Biochemist: The target is the bacterial endoribonuclease YoeB: MRKLSFHTEGRDDLMWWVEHDRRIAKKIRKLMEGALRDPFGGSGKPEPLKHRGPNRWSRRITGEHRPAYAVADEEITVVSARGHY

The starting antibody Fv is: VH: QVQLVQSGAEVKKPGASVKVSCKAFGYTFLNYGMHWVRQAPGQGLEWVGWISIKKGKTNYAQKFQGRVTMTRDTSISTAYMELSRLRSDDTAVYYCARFAFSPGTDDIWGQGTMVTVSS VL: DIQMTQSPSSVSASVGDRVTIACRASESVGNILNWYQQRPGKAPQLLIYAAKWLESGVPSRFSGSGSGTDFTLTINSLQPEDFATYYCQQQFRFPRTFGGGTKLEIK

Where do they meet?

Structural biologist: The structures and binding changes here are all computed, not measured. Numbering runs sequentially along each chain; I call antibody residues heavy or light, and unlabelled residues are YoeB's.

Heavy F101, in CDR-H3, sits among F40, N55, V71, A72 and D73, its backbone hydrogen-bonding to W57. Heavy H35 and heavy W50 hydrogen-bond to D73, and heavy K57 forms a salt bridge with E74. The light chain covers YoeB's N-terminus and R37 through F40.

Biochemist: Do P to I at heavy 103, S to K at light 28 and Y to F at light 49 bring stronger binding?

Structural biologist: No, predicted binding weakens. Heavy I103 keeps proline's contact with P48, and light 28 stays off the target. Light F49, in the framework, gains F40 and W57, while heavy F101 loses F40. Losing proline's rigidity may hurt, but no mutation is isolated.

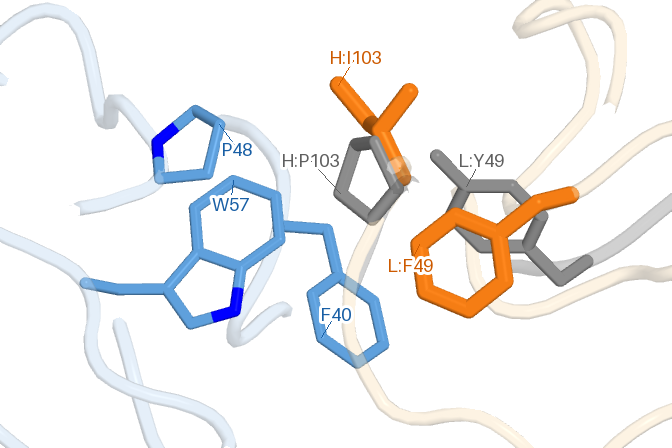
Heavy P to I at 103 and light Y to F at 49, old side chains gray and new orange, with target F40, P48 and W57 in blue. Each close-up shows one of several predicted models, with close polar atoms joined by dashes; some don't hold up in repeat predictions, and the text doesn't count them.

Biochemist: Would F to D at heavy 101, I to L at light 32 and F to L at light 92 make a stronger or weaker candidate?

Structural biologist: Far weaker, the model suggests, with no reliable pose. Originally light I32 touches P39, and light F92 touches M1 and R37. Replacing the central ring with a carboxylate beside acidic D73 is a plausible culprit.

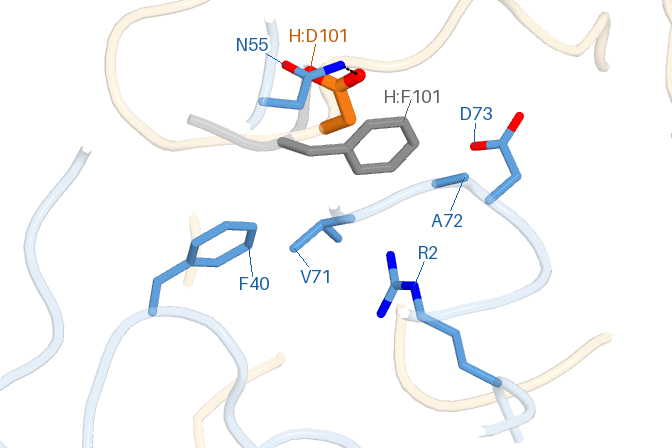
Heavy F to D at 101, with target F40, V71 and D73.

Biochemist: Which direction does binding move with H to R at heavy 35, P to W at heavy 103 and N to K at light 31?

Structural biologist: Sharply downward in the prediction. The original residues meet D73, P48 and D38, respectively. Larger replacements may crowd the interface, but their placement is too uncertain to tell.

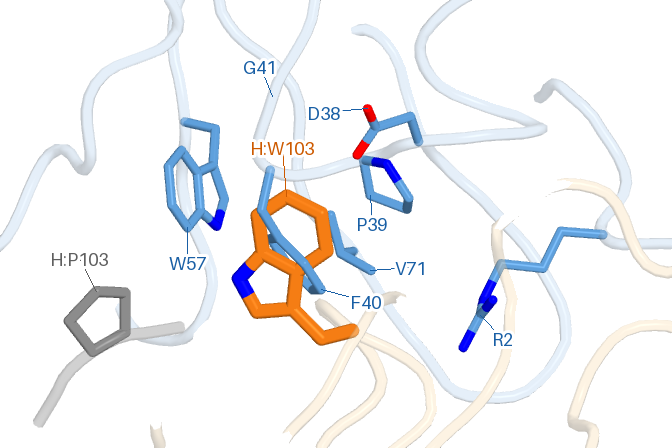
Heavy P to W at 103, laid onto the earlier pose, with target F40 and W57.

Biochemist: What do F to N at heavy 101, W to Y at light 53 and F to L at light 92 do to affinity?

Structural biologist: They reduce predicted affinity and leave the pose unresolved. Light W53 has no consistent contact to lose, so I suspect the missing rings at heavy 101 and light 92, which both lie against YoeB in the starting design.

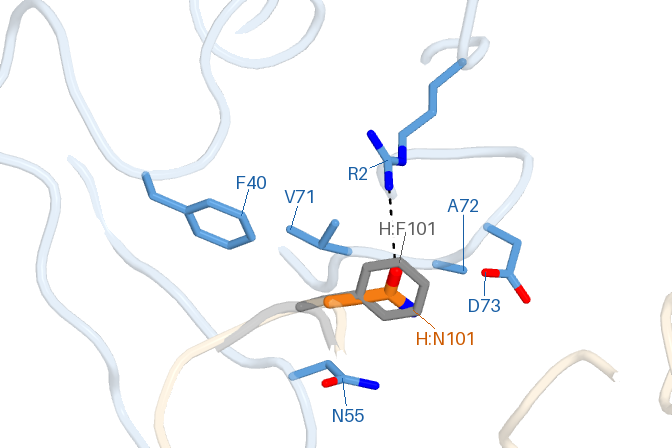
Heavy F to N at 101, with target N55, V71 and D73.

Biochemist: Would one anticipate poorer binding from G to E at light 30?

Structural biologist: Yes, much weaker binding is predicted. This CDR-L1 glycine only grazes R37. Glutamate might seem a natural partner for arginine, yet no dependable pose emerges. Perhaps the loop needs glycine's small size or backbone freedom.

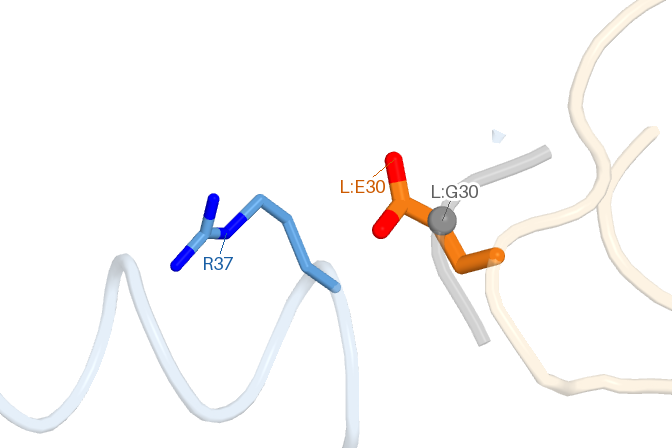
Light G to E at 30, with target R37.

Biochemist: Does S to G at heavy 102 weaken or strengthen the grip?

Structural biologist: It strengthens the modelled grip, giving the best design so far. Serine rests against N55, whereas glycine hydrogen-bonds to it through the backbone. Heavy P103 adds its own backbone bond to N55 and reaches L49 and K50. Glycine probably lets CDR-H3 settle closer, although heavy G33 loses its bond to D73 and heavy F101 leaves F40.

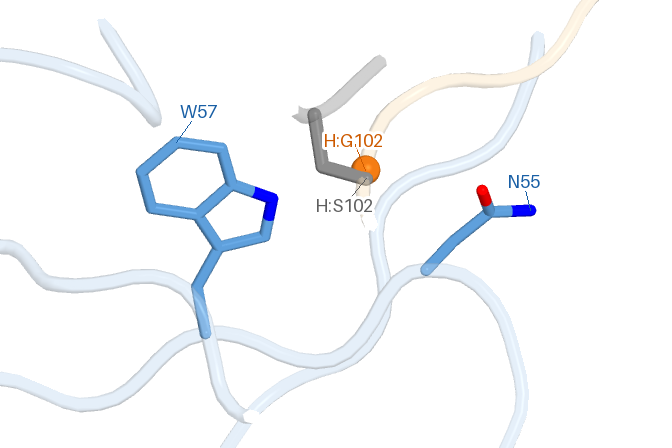
Heavy S to G at 102, with target N55 and W57.

Biochemist: On that background, does F to Y at heavy 101 bring stronger binding?

Structural biologist: No, computed binding matches the best design so far, which stands. Tyrosine preserves the ring's packing and adds a hydrogen bond to D73, and heavy G33 regains its own. The cost of taking polar groups out of water may offset those bonds.

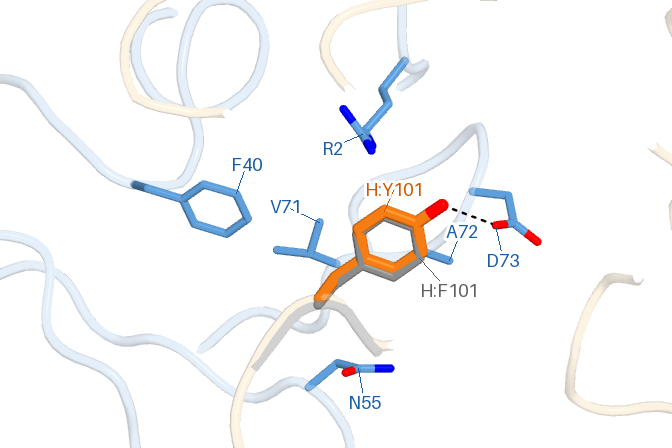
Heavy F to Y at 101, with target N55, A72 and D73.

Biochemist: Is T to I at heavy 105 a stronger or weaker candidate?

Structural biologist: Neither; it is predicted to be equivalent, so threonine stays. Both branched side chains lean on P54, suggesting extra hydrophobicity buys little here.

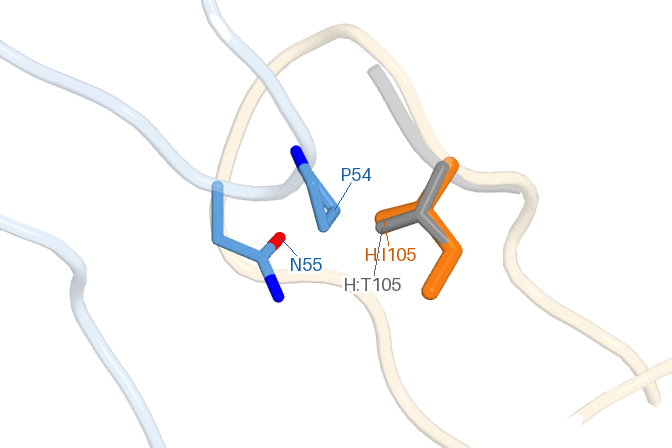
Heavy T to I at 105, with target P54 and N55.

Biochemist: Which way does binding move with S to N at heavy 52, F to Y at heavy 101 and D to N at heavy 106?

Structural biologist: Upward in the model, and all three carry forward. Heavy N52, in CDR-H2, makes a hydrogen bond to E74 that serine lacks. Heavy Y101 and heavy G33 again bond to D73. Heavy 106 sheds a negative charge, with no stable contact either way. Since tyrosine alone is neutral, the other mutations or the combination probably matter.

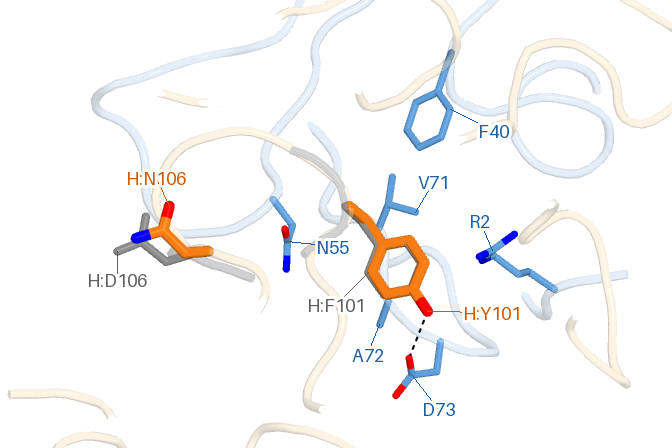
Heavy F to Y at 101 and D to N at 106, with target N55 and D73.

Biochemist: What do Y to F at heavy 101, P to Y at heavy 103 and G to M at light 30 do to affinity?

Structural biologist: They greatly reduce expected affinity, leaving no trustworthy pose. Phenylalanine serves well at heavy 101 in earlier steps, so suspicion falls on replacing the proline fitted against P48, L49 and K50, or enlarging the glycine beside D38.

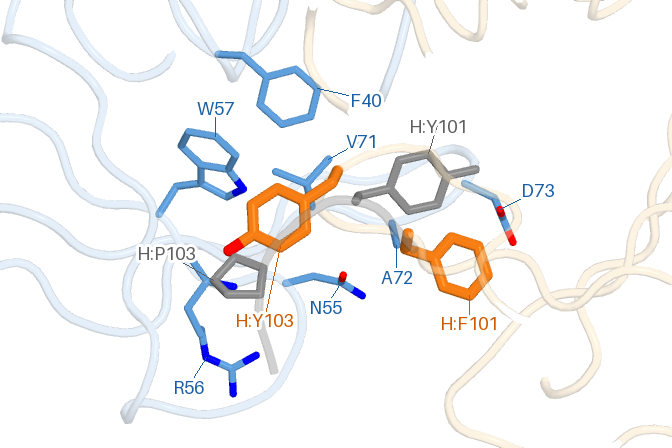
Heavy P to Y at 103 and Y to F at 101, laid onto the earlier pose, with target N55, R56 and W57.

Biochemist: Would one expect I to N at light 32 to bind less well?

Structural biologist: No, comparable binding is expected, and it isn't kept. Asparagine trades contact with P39 for a hydrogen bond to R2 while retaining F40, which heavy Y101 now also touches. The exchange appears even.

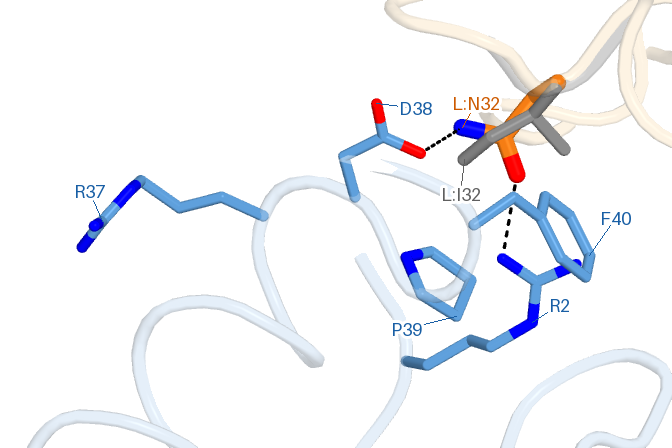
Light I to N at 32, with target R2, P39 and F40.

Biochemist: Does that mutation, together with A to G at heavy 100 and T to S at heavy 105, loosen or tighten the grip?

Structural biologist: Neither; the predicted grip is essentially unchanged, so none is retained. Light N32 repeats its trade, and heavy 100 still only brushes N55. Heavy S105 lets go of P54, but heavy N106 picks it up and bonds to N55, possibly compensating.

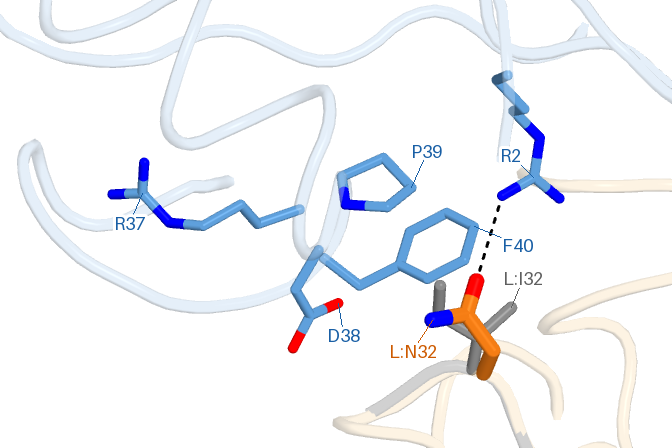
Light I to N at 32, with target R2 and R37 through F40.

Biochemist: Does I to A at light 32 bring stronger binding?

Structural biologist: No, modelled binding matches the best design so far, which stays. Alanine gives up P39 but keeps F40, and heavy Y101 gains F40 again. Isoleucine's bulk seems dispensable.

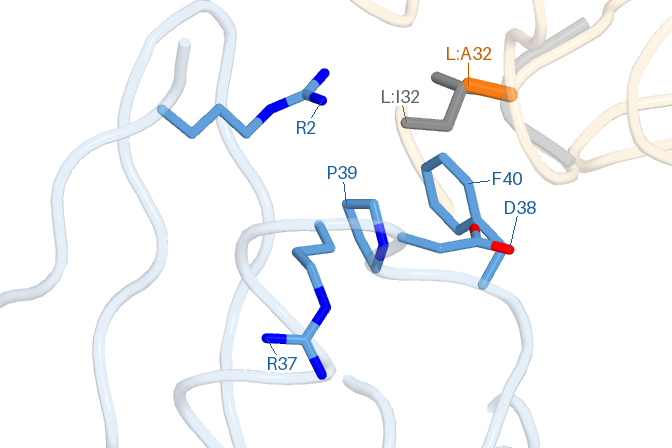
Light I to A at 32, with target P39 and F40.

Biochemist: Would I to S at light 32, Q to N at light 91 and F to Y at light 92 make a stronger or weaker candidate?

Structural biologist: Stronger, by prediction, and this becomes the best design so far. Light S32 behaves like alanine, sharing F40 with heavy Y101. In CDR-L3, light N91 preserves the backbone bond to R2, while light 92, by now only skimming R2 and R37, also skims M1 as tyrosine. These contacts don't clearly explain the gain.

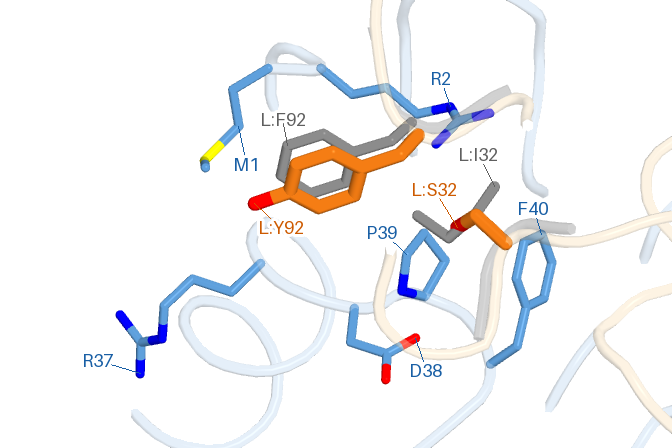
Light I to S at 32 and F to Y at 92, with target M1, R2, R37 and F40.

Biochemist: Which direction does binding move with Y to L at light 49?

Structural biologist: Nowhere; the prediction stays flat and tyrosine remains. The ring rests on W57, which leucine scarcely reaches. Heavy P103 loses L49 and its bond to N55, while heavy T105 shifts from P54 to bond with N55, perhaps balancing the losses.

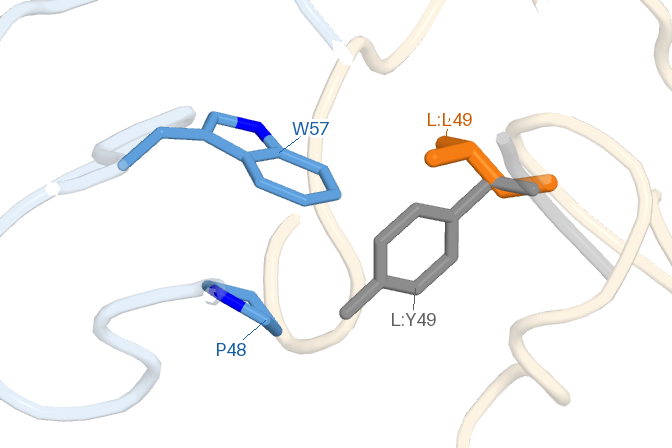
Light Y to L at 49, with target P48 and W57.

Biochemist: What does N to K at light 31 do to affinity?

Structural biologist: It leaves computed affinity alone and isn't adopted. Lysine keeps the backbone bond to D38 and contact with F40, loses asparagine's side-chain bond to D38, and adds G41. Despite the opposite charges, no salt bridge appears.

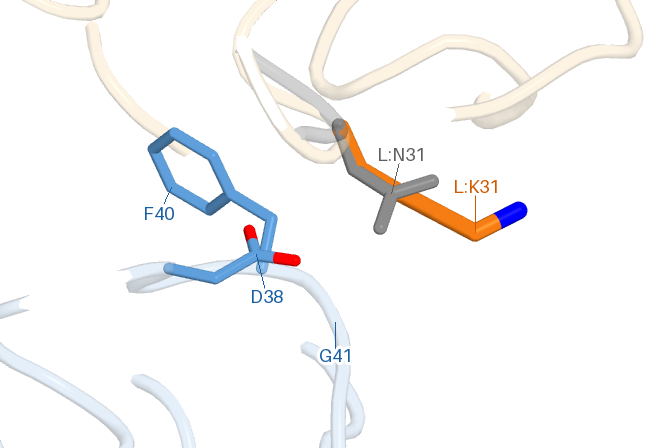
Light N to K at 31, with target D38, F40 and G41.

Biochemist: Which design comes out best overall?

Structural biologist: The one carrying heavy N52, Y101, G102 and N106 with light S32, N91 and Y92. It has a confidently modelled interface and is predicted to bind far better than the start: VH: QVQLVQSGAEVKKPGASVKVSCKAFGYTFLNYGMHWVRQAPGQGLEWVGWINIKKGKTNYAQKFQGRVTMTRDTSISTAYMELSRLRSDDTAVYYCARFAYGPGTNDIWGQGTMVTVSS VL: DIQMTQSPSSVSASVGDRVTIACRASESVGNSLNWYQQRPGKAPQLLIYAAKWLESGVPSRFSGSGSGTDFTLTINSLQPEDFATYYCQQNYRFPRTFGGGTKLEIK

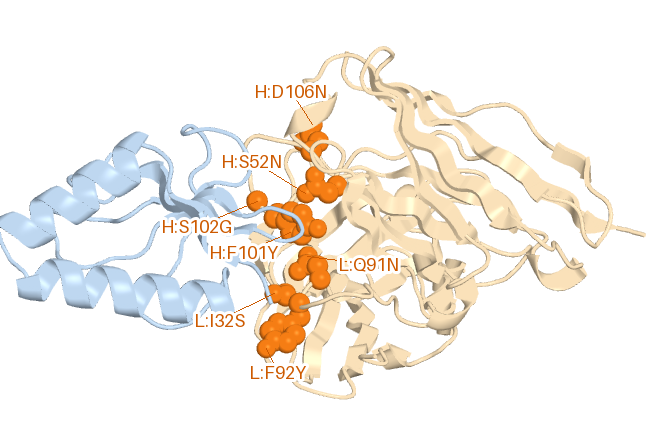
The final complex, with YoeB pale blue, the antibody pale orange and side chains that differ from the start as orange spheres.

Biochemist: So what does YoeB want from a binder?

Structural biologist: The predictions favor an aromatic ring at heavy 101, glycine at heavy 102 and proline at heavy 103, laying the backbone against N55. They favor hydrogen-bond donors around acidic D73 and E74, supplied by heavy H35, W50 and N52, plus a positive charge at heavy 57. Light N31 holds D38, light N91's backbone holds R2, and light 32 can be small or polar while still touching F40.

They argue against glutamate at light 30 and, less certainly because those mutations come in combinations, against methionine there, small polar residues at heavy 101 and bulky replacements at heavy 103. An extra hydrogen bond or a nearby opposite charge does not by itself ensure better predicted binding.